Student: Which surface does this nanobody cover on its target, a GCN5-related N-acetyltransferase from Sulfolobales?

Target sequence: MLIRKAEPKDIDSVADMFERMYTLNSEFDPLLQVHDEISERLKRSLVEDLKSEDSLVAVAEDGGKVIGAVRVRLERREYYIPEKMAVIEEIYVMPGYRREGVGEKLVDFVISELSKKGARSIMARFPAKNIIAESFYRKRGFREIHYEFIKRI

Starting nanobody: QVQLQESGGGLVQPGGSLRLSCSASGSISGIREMGWYRQALGKQRELVANIFRNGRKIYIDSVKGRFTISRDNAKNMVYLQMNSLKPEDTAVYFCNANKGFYISYTDEDEYWGQGTQVTVSS

Modelled complex:
């Protein structure tokens, strides 16, 4: 198994994986419903992000087949230091590979790449009710920094 | 504990049809995703189709229009209707059920069946 930066040839596989992730996220809250155009929007954003210094897309490959993916984007924080903060926006591992530490390796890879560029911290964003994602990140030394609350009006 | 049992595999001529069934039993209330995977001889296992708790279905391109995944919640069954079968569809087909935790699992979060052979040959 190889962890590497994504290439243009990976865009369709990565977009499919992220669509699956967002589909599962819809189970956590009715305001996390998947947009009808999600596949095309993911592909468009991935094309842009592969060209950007403000993002990092990585894949896990086994036998030439992409089996997991992660996307990190820099988020601007106008009123805090550091003003740019890396955020794990998406992470997905195919069924059958989720007990082999692929998620951990993807996170370790993006942390390593970001450290080479001078980053000293990284955030992860995930649905509030996804307790398995919470447990995963806490075991890896992540802690809460910000809450977002929702109220219907 | 979830147990999965596949059935409906067999030998069929090109252009033929088969319907695979996956029976789920045990503690199924937390399952968010079910699907069919296949493994041809000497190849890696690959996704074929998934069905999510909200009813959304996703297929790989090579089976779109030929295969249909469906679910009967009253019977705890997931089906794969396979039409217009081709020799390249020959594989062992596995049912998967999981709790939709897409980063990592414990042993209680993902389950596989034993597989059913599908052979498409003239």
């Amino acid at each position: 198994m190889l962890i590497r930066k994504a290439e243009p040839k990976d865009i369709d596989s990565v977009a499919d994986m992220f669509e699956r992730m967002y589909t599962l996220n819809s189970e956590f809250d009715p305001l996390l419903q998947v947009h009808d155009e999600i596949s095309e929007r993911l592909k468009r954003s991935l094309v842009e992000d592969l060209k950007s210094e403000d993002s990092l897309v990585a894949v896990a490959e086994d036998g030439g087949k992409v089996i997991g993916a992660v996307r990190v984007r820099l988020e601007r924080r106008e009123y805090y230091i550091p003003e740019k903060m890396a955020v794990i926006e998406e992470i997905y591992v195919m069924p059958g590979y989720r007990r082999e530490g692929v998620g951990e390796k993807l996170v370790d890879f993006v942390i390593s790449e970001l450290s080479k560029k001078g980053a000293r911290s990284i955030m992860a964003r995930f649905p509030a009710k996804n307790i398995i994602a919470e447990s995963f990140y806490r075991k890896r030394g992540f802690r809460e920094i910000h809450y977002e609350f929702i109220k219907r009006i | 504990q979830v147990q999965l049992q596949e059935s409906g595999g067999g030998l069929v001529q090109p252009g033929g049809s088969l319907r695979l069934s996956c029976s789920a039993s045990g503690s199924i209330s937390g399952i968010r995703e079910m699907g069919w995977y296949r493994q041809a001889l000497g190849k890696q296992r690959e996704l074929v189709a998934n069905i999510f708790r909200n009813g959304r279905k996703i297929y790989i391109d090579s089976v779109k229009g030929r295969f249909t995944i469906s679910r009967d919640n009253a019977k705890n069954m997931v089906y794969l209707q396979m039409n217009s079968l081709k020799p390249e569809d020959t594989a062992v087909y596995f049912c998967n059920a999981n709790k939709g935790f897409y980063i990592s699992y414990t042993d209680e979060d993902e389950y596989w069946g034993q597989g059913t052979q599908v052979t498409v040959s003239s």

Tutor: With each chain numbered sequentially, CDR2 lies along the target helix running through E19 to E27. CDR3 reaches target I91 to R99 and the helix carrying F136, while the framework meets target P95. All structures and binding effects here are computed, not measured.

Student: Is Y102I something I'd regret ordering, going by predicted binding?

Tutor: Probably; predicted binding gets worse. In CDR3, Y102 nestles against target M21, L24, N25 and Y92, hydrogen bonds to N25, and pairs its backbone with V93. Isoleucine has neither ring nor hydroxyl, and this candidate cannot be placed reliably on the target. The starting sequence remains the working design.

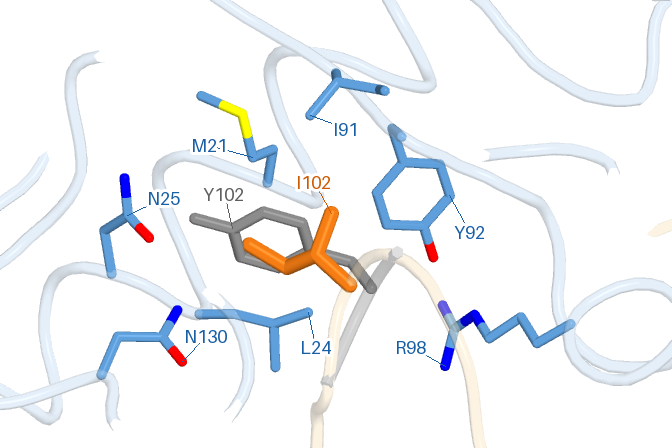
Y102I near target M21, L24, N25 and Y92, with the old side chain gray, the new one orange and target residues blue. Dashes in these pictures mark polar contacts in a single prediction; the description keeps to bonds found in a majority of the models.

Student: Is the R53S variant worth pursuing?

Tutor: Not for binding, which is predicted to stay about the same. This CDR2 arginine forms a salt bridge with target E27, and serine offers a hydrogen bond instead. The charge seems dispensable, but R53 stays.

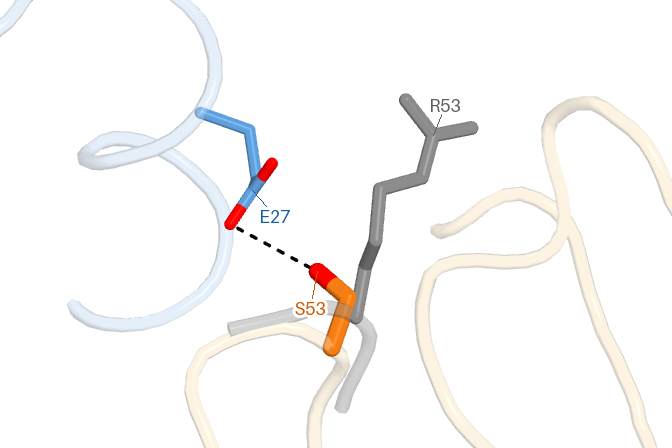
R53S beside target E27.

Student: Is the interaction likely to be reinforced by N96Y?

Tutor: No, it is likely left as is. At the base of CDR3, N96 only grazes target P95. Tyrosine rests against that proline, but binder Y105 loses its side-chain contacts with target R98, so gain and loss may cancel. The mutation is set aside.

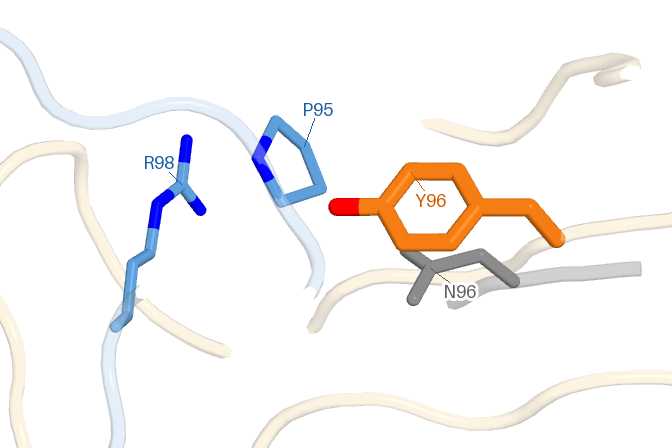
N96Y with target P95 and R98.

Student: Judge the S104A candidate: does predicted binding drop?

Tutor: No, it climbs in the prediction, and S104A enters the working design. Serine and alanine at this CDR3 position both just brush target R98, I132 and F136, so the contacts don't explain the gain. Perhaps a hydroxyl is poorly suited to these largely nonpolar neighbours.

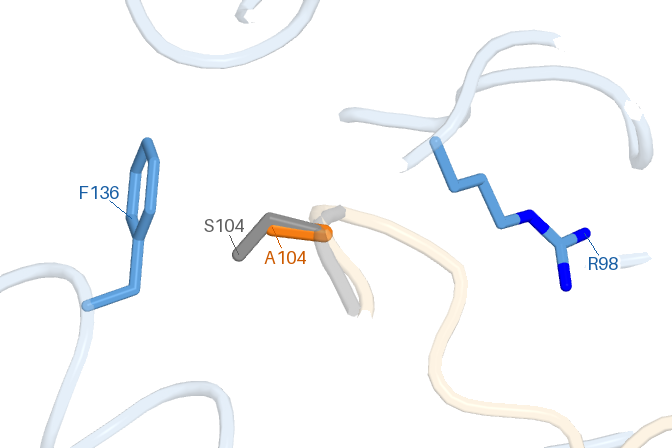
S104A near target R98 and F136.

Student: Is D107E expected to lose affinity?

Tutor: No, predicted affinity is preserved. In the working design, this CDR3 aspartate makes only glancing contact with target R99, and the longer glutamate does no more. Binder Y105 loses a hydrogen bond to target R98 at no evident cost. D107 stays.

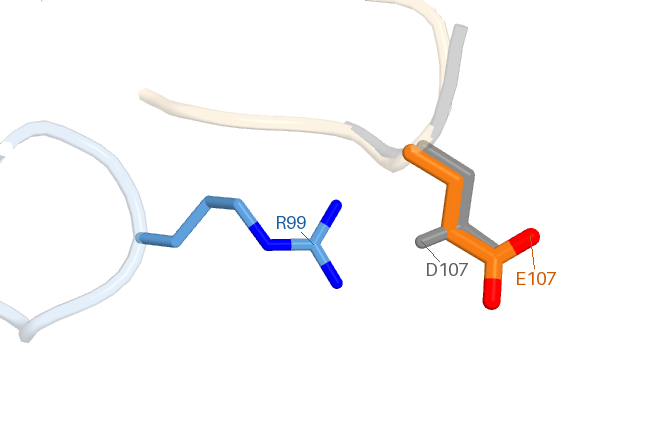
D107E beside target R99.

Student: Is F101Q going to bind worse in the prediction?

Tutor: No, it is modelled to bind about equally, so F101 stays. Both side chains at this CDR3 position lean on target I132, and with glutamine, binder A104 settles against target F136. Meeting I132 apparently needs no aromatic ring.

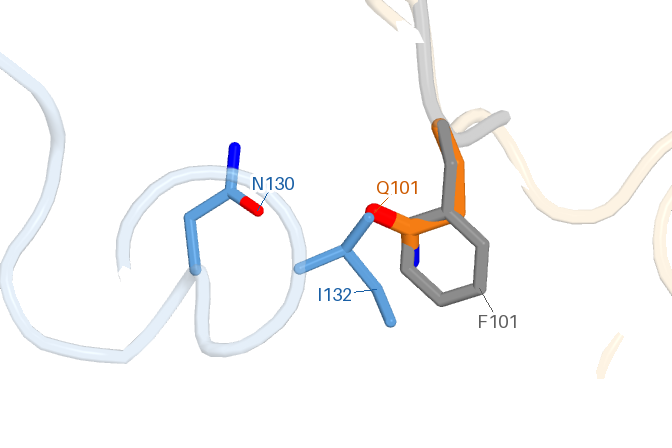
F101Q near target N130 and I132.

Student: Would I regret ordering R56N?

Tutor: Probably; computed binding gets worse. R56 in CDR2 forms a salt bridge with target E19 and lies against T23 and V34. Asparagine is shorter and neutral, so it presumably cannot replace that pairing, though the candidate's placement is too uncertain to tell. R56 stays.

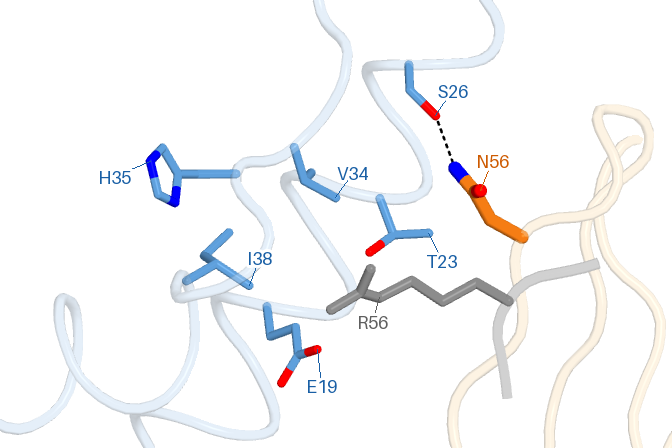
R56N with target E19, T23 and V34.

Student: Is I103R worth pursuing for binding?

Tutor: No, it is predicted to bind far worse. I103 in CDR3 tucks among target I91, A133, F136 and Y137. With arginine, no trustworthy arrangement of the complex emerges. A long, charged side chain is probably costly to bury in that hydrophobic pocket, and isoleucine is retained.

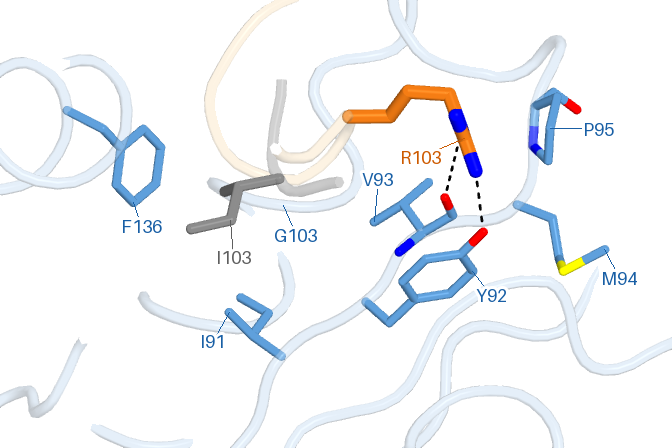
I103R near target I91, Y92, V93 and F136.

Student: Is A104V likely to reinforce the interaction?

Tutor: No, it likely undermines it. Valine makes fuller contact with target F136 than alanine does, and binder F101 and Y102 gain contacts too, but the backbone hydrogen bond from binder Y105 to target R98 disappears. The branched side chain may push CDR3 out of position. Alanine, the best of the residues tried here, stays.

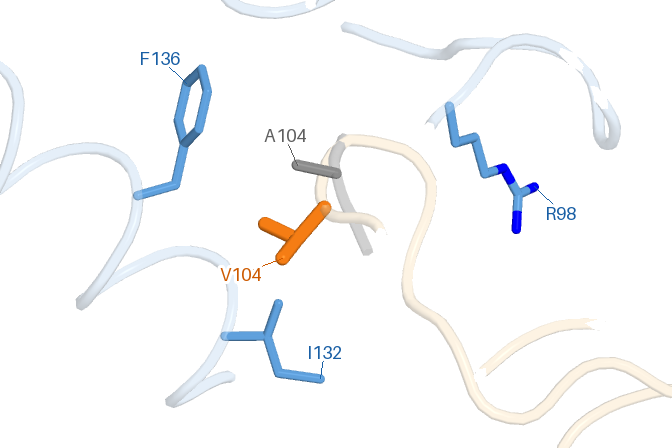
A104V with target R98, I132 and F136.

Student: Does predicted binding drop with N98A?

Tutor: Yes, the prediction is a drop. The binder's N98, in CDR3, hydrogen bonds to the target's R98, whereas alanine makes no lasting contact. Binder Y105 again loses its backbone bond to that arginine, which suggests the asparagine helps hold the loop in place. It stays.

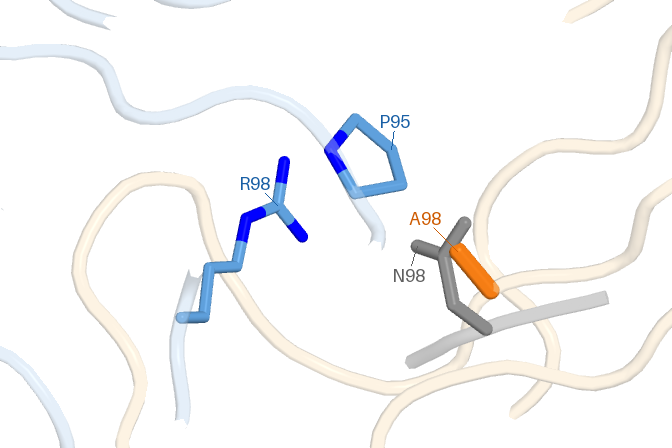
Binder N98A near target P95 and R98.

Student: With A104 now in place, is Y102I expected to lose affinity?

Tutor: Yes, predicted affinity is lost, and Y102 stays. This time the contacts can be read: isoleucine still meets target M21, L24 and Y92 and keeps the backbone bond to V93, but loses N25. Binder I103 also leaves target A133, and Y105 loses its backbone bond to target R98. Hydrophobicity alone seems insufficient here.

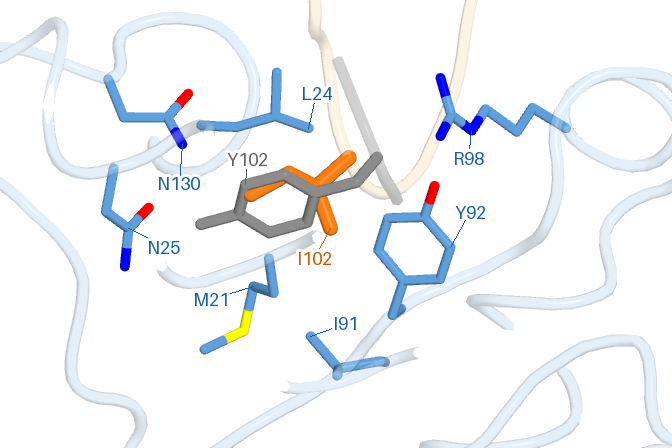
Y102I among target M21, L24, N25 and Y92.

Student: Is E108Q predicted to bind worse?

Tutor: No, the expectation is about equal binding. Neither residue at this CDR3 position stays in touch with the target, which may be why removing the charge matters little. The working design is unchanged.

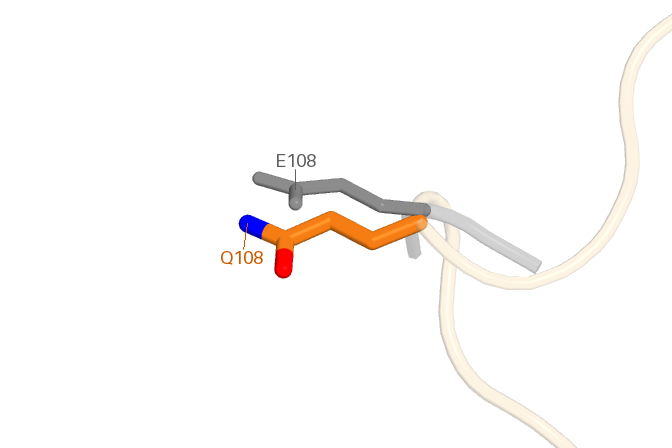
E108Q, with no target residue close enough to draw.

Student: Is F101Y an order I'd regret?

Tutor: Not really; predicted binding is unchanged. Tyrosine keeps the contact with target I132 and also reaches F28. With glutamine tolerated too, this CDR3 position looks permissive, and an extra contact need not bring a benefit. F101 stays.

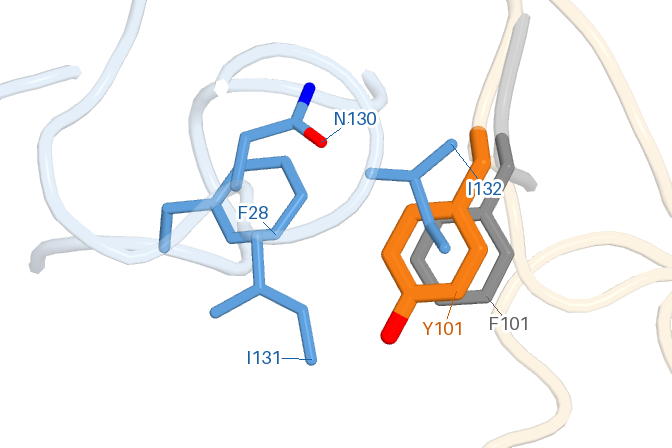
F101Y with target F28 and I132.

Student: Is the Y105S variant worth pursuing?

Tutor: Yes, it is predicted to bind far better, and joins S104A in the working design. In CDR3, Y105 lies against target R98 and hydrogen bonds to it through both side chain and backbone. Serine keeps only the backbone bond. Lost contacts don't explain so large a gain; possibly the smaller residue lets the loop seat with less strain.

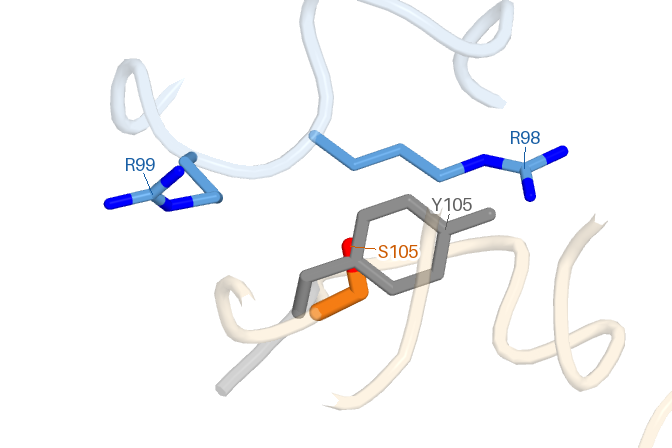
Y105S beside target R98 and R99.

Student: Is Y102E likely to strengthen the interaction?

Tutor: No, it likely undermines it severely. Glutamate keeps target Y92 and the backbone bond to V93, and adds a backbone bond to R98, but gives up M21, L24 and N25. Binder I103 also loses target A133 and Y137. As with isoleucine, the missing ring and N25 bond probably matter, and a charge in this largely nonpolar site may add to the cost. Y102 stays.

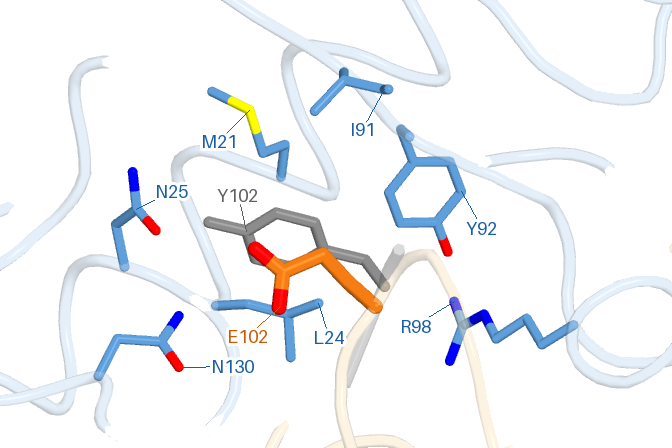
Y102E among target M21, L24, N25 and Y92.

Student: Judge R56F: does modelled binding drop?

Tutor: Yes, modelled binding drops sharply. Phenylalanine still touches target T23 but cannot form the salt bridge with E19, and farther away, binder N98 loses its hydrogen bond to target R98. Since both a small polar residue and a large aromatic one fare worse, arginine's charge and reach probably count. R56 stays.

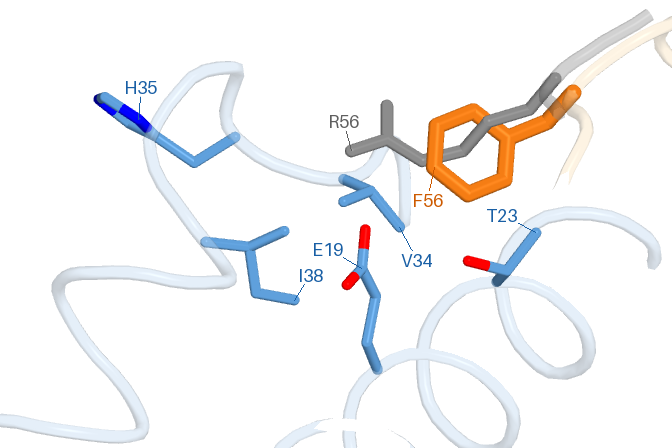
R56F near target E19 and T23.

Student: Does I58E lose affinity in the prediction?

Tutor: No, it gains predicted affinity and is carried forward. I58 in CDR2 rests against target E19 and R20. Glutamate gives up E19 but keeps R20 and forms a salt bridge with it, while binder E33 gains a salt bridge with target R98. These pairings seem to outweigh the like charge of nearby target D16 and the loss of binder L47's contacts with target R20 and M94.

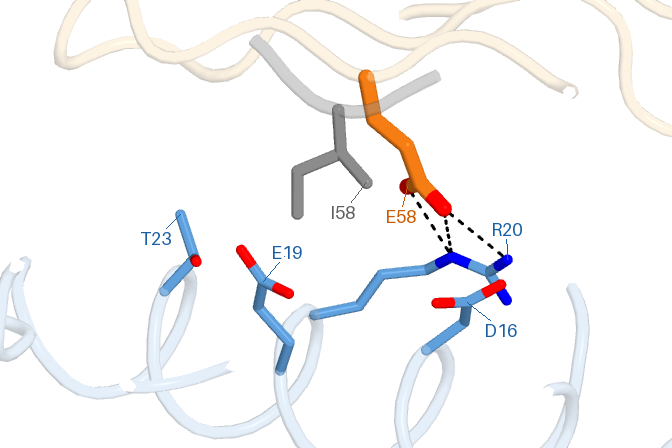
I58E with target D16, E19 and R20.

Student: Which design is best overall?

Tutor: The one combining S104A, Y105S and I58E. It has a confidently modelled interface and is predicted to bind far better than the start.

Final nanobody: QVQLQESGGGLVQPGGSLRLSCSASGSISGIREMGWYRQALGKQRELVANIFRNGRKEYIDSVKGRFTISRDNAKNMVYLQMNSLKPEDTAVYFCNANKGFYIASTDEDEYWGQGTQVTVSS

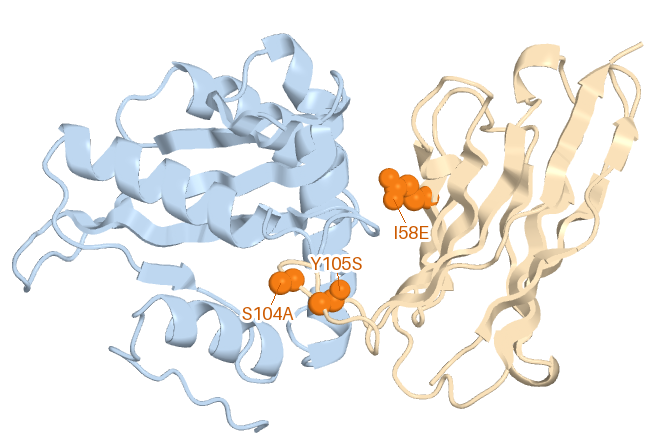
The final complex, with the target pale blue, the binder pale orange and the side chains that differ from the start as orange spheres.

Student: So what does this target want from a binder?

Tutor: In CDR3, the predictions favor tyrosine at 102, spanning target M21, L24 and Y92 while hydrogen bonding to N25, and hydrophobic isoleucine at 103, in the pocket by target I91 and F136. They favor small residues next, alanine at 104 and serine at 105, with the backbone of 105 and the binder's N98 both bonded to target R98. In CDR2, they favor complementary charges: arginine at 56 for target E19, and glutamate at 58 for target R20.

Binder positions 53, 96, 101, 107 and 108 tolerate the mutations tried, without predicted gain. The predictions argue against glutamate at 102, arginine at 103, extra bulk at 104, and giving up the ring at 102, the charge at 56 or the hydrogen bond at 98.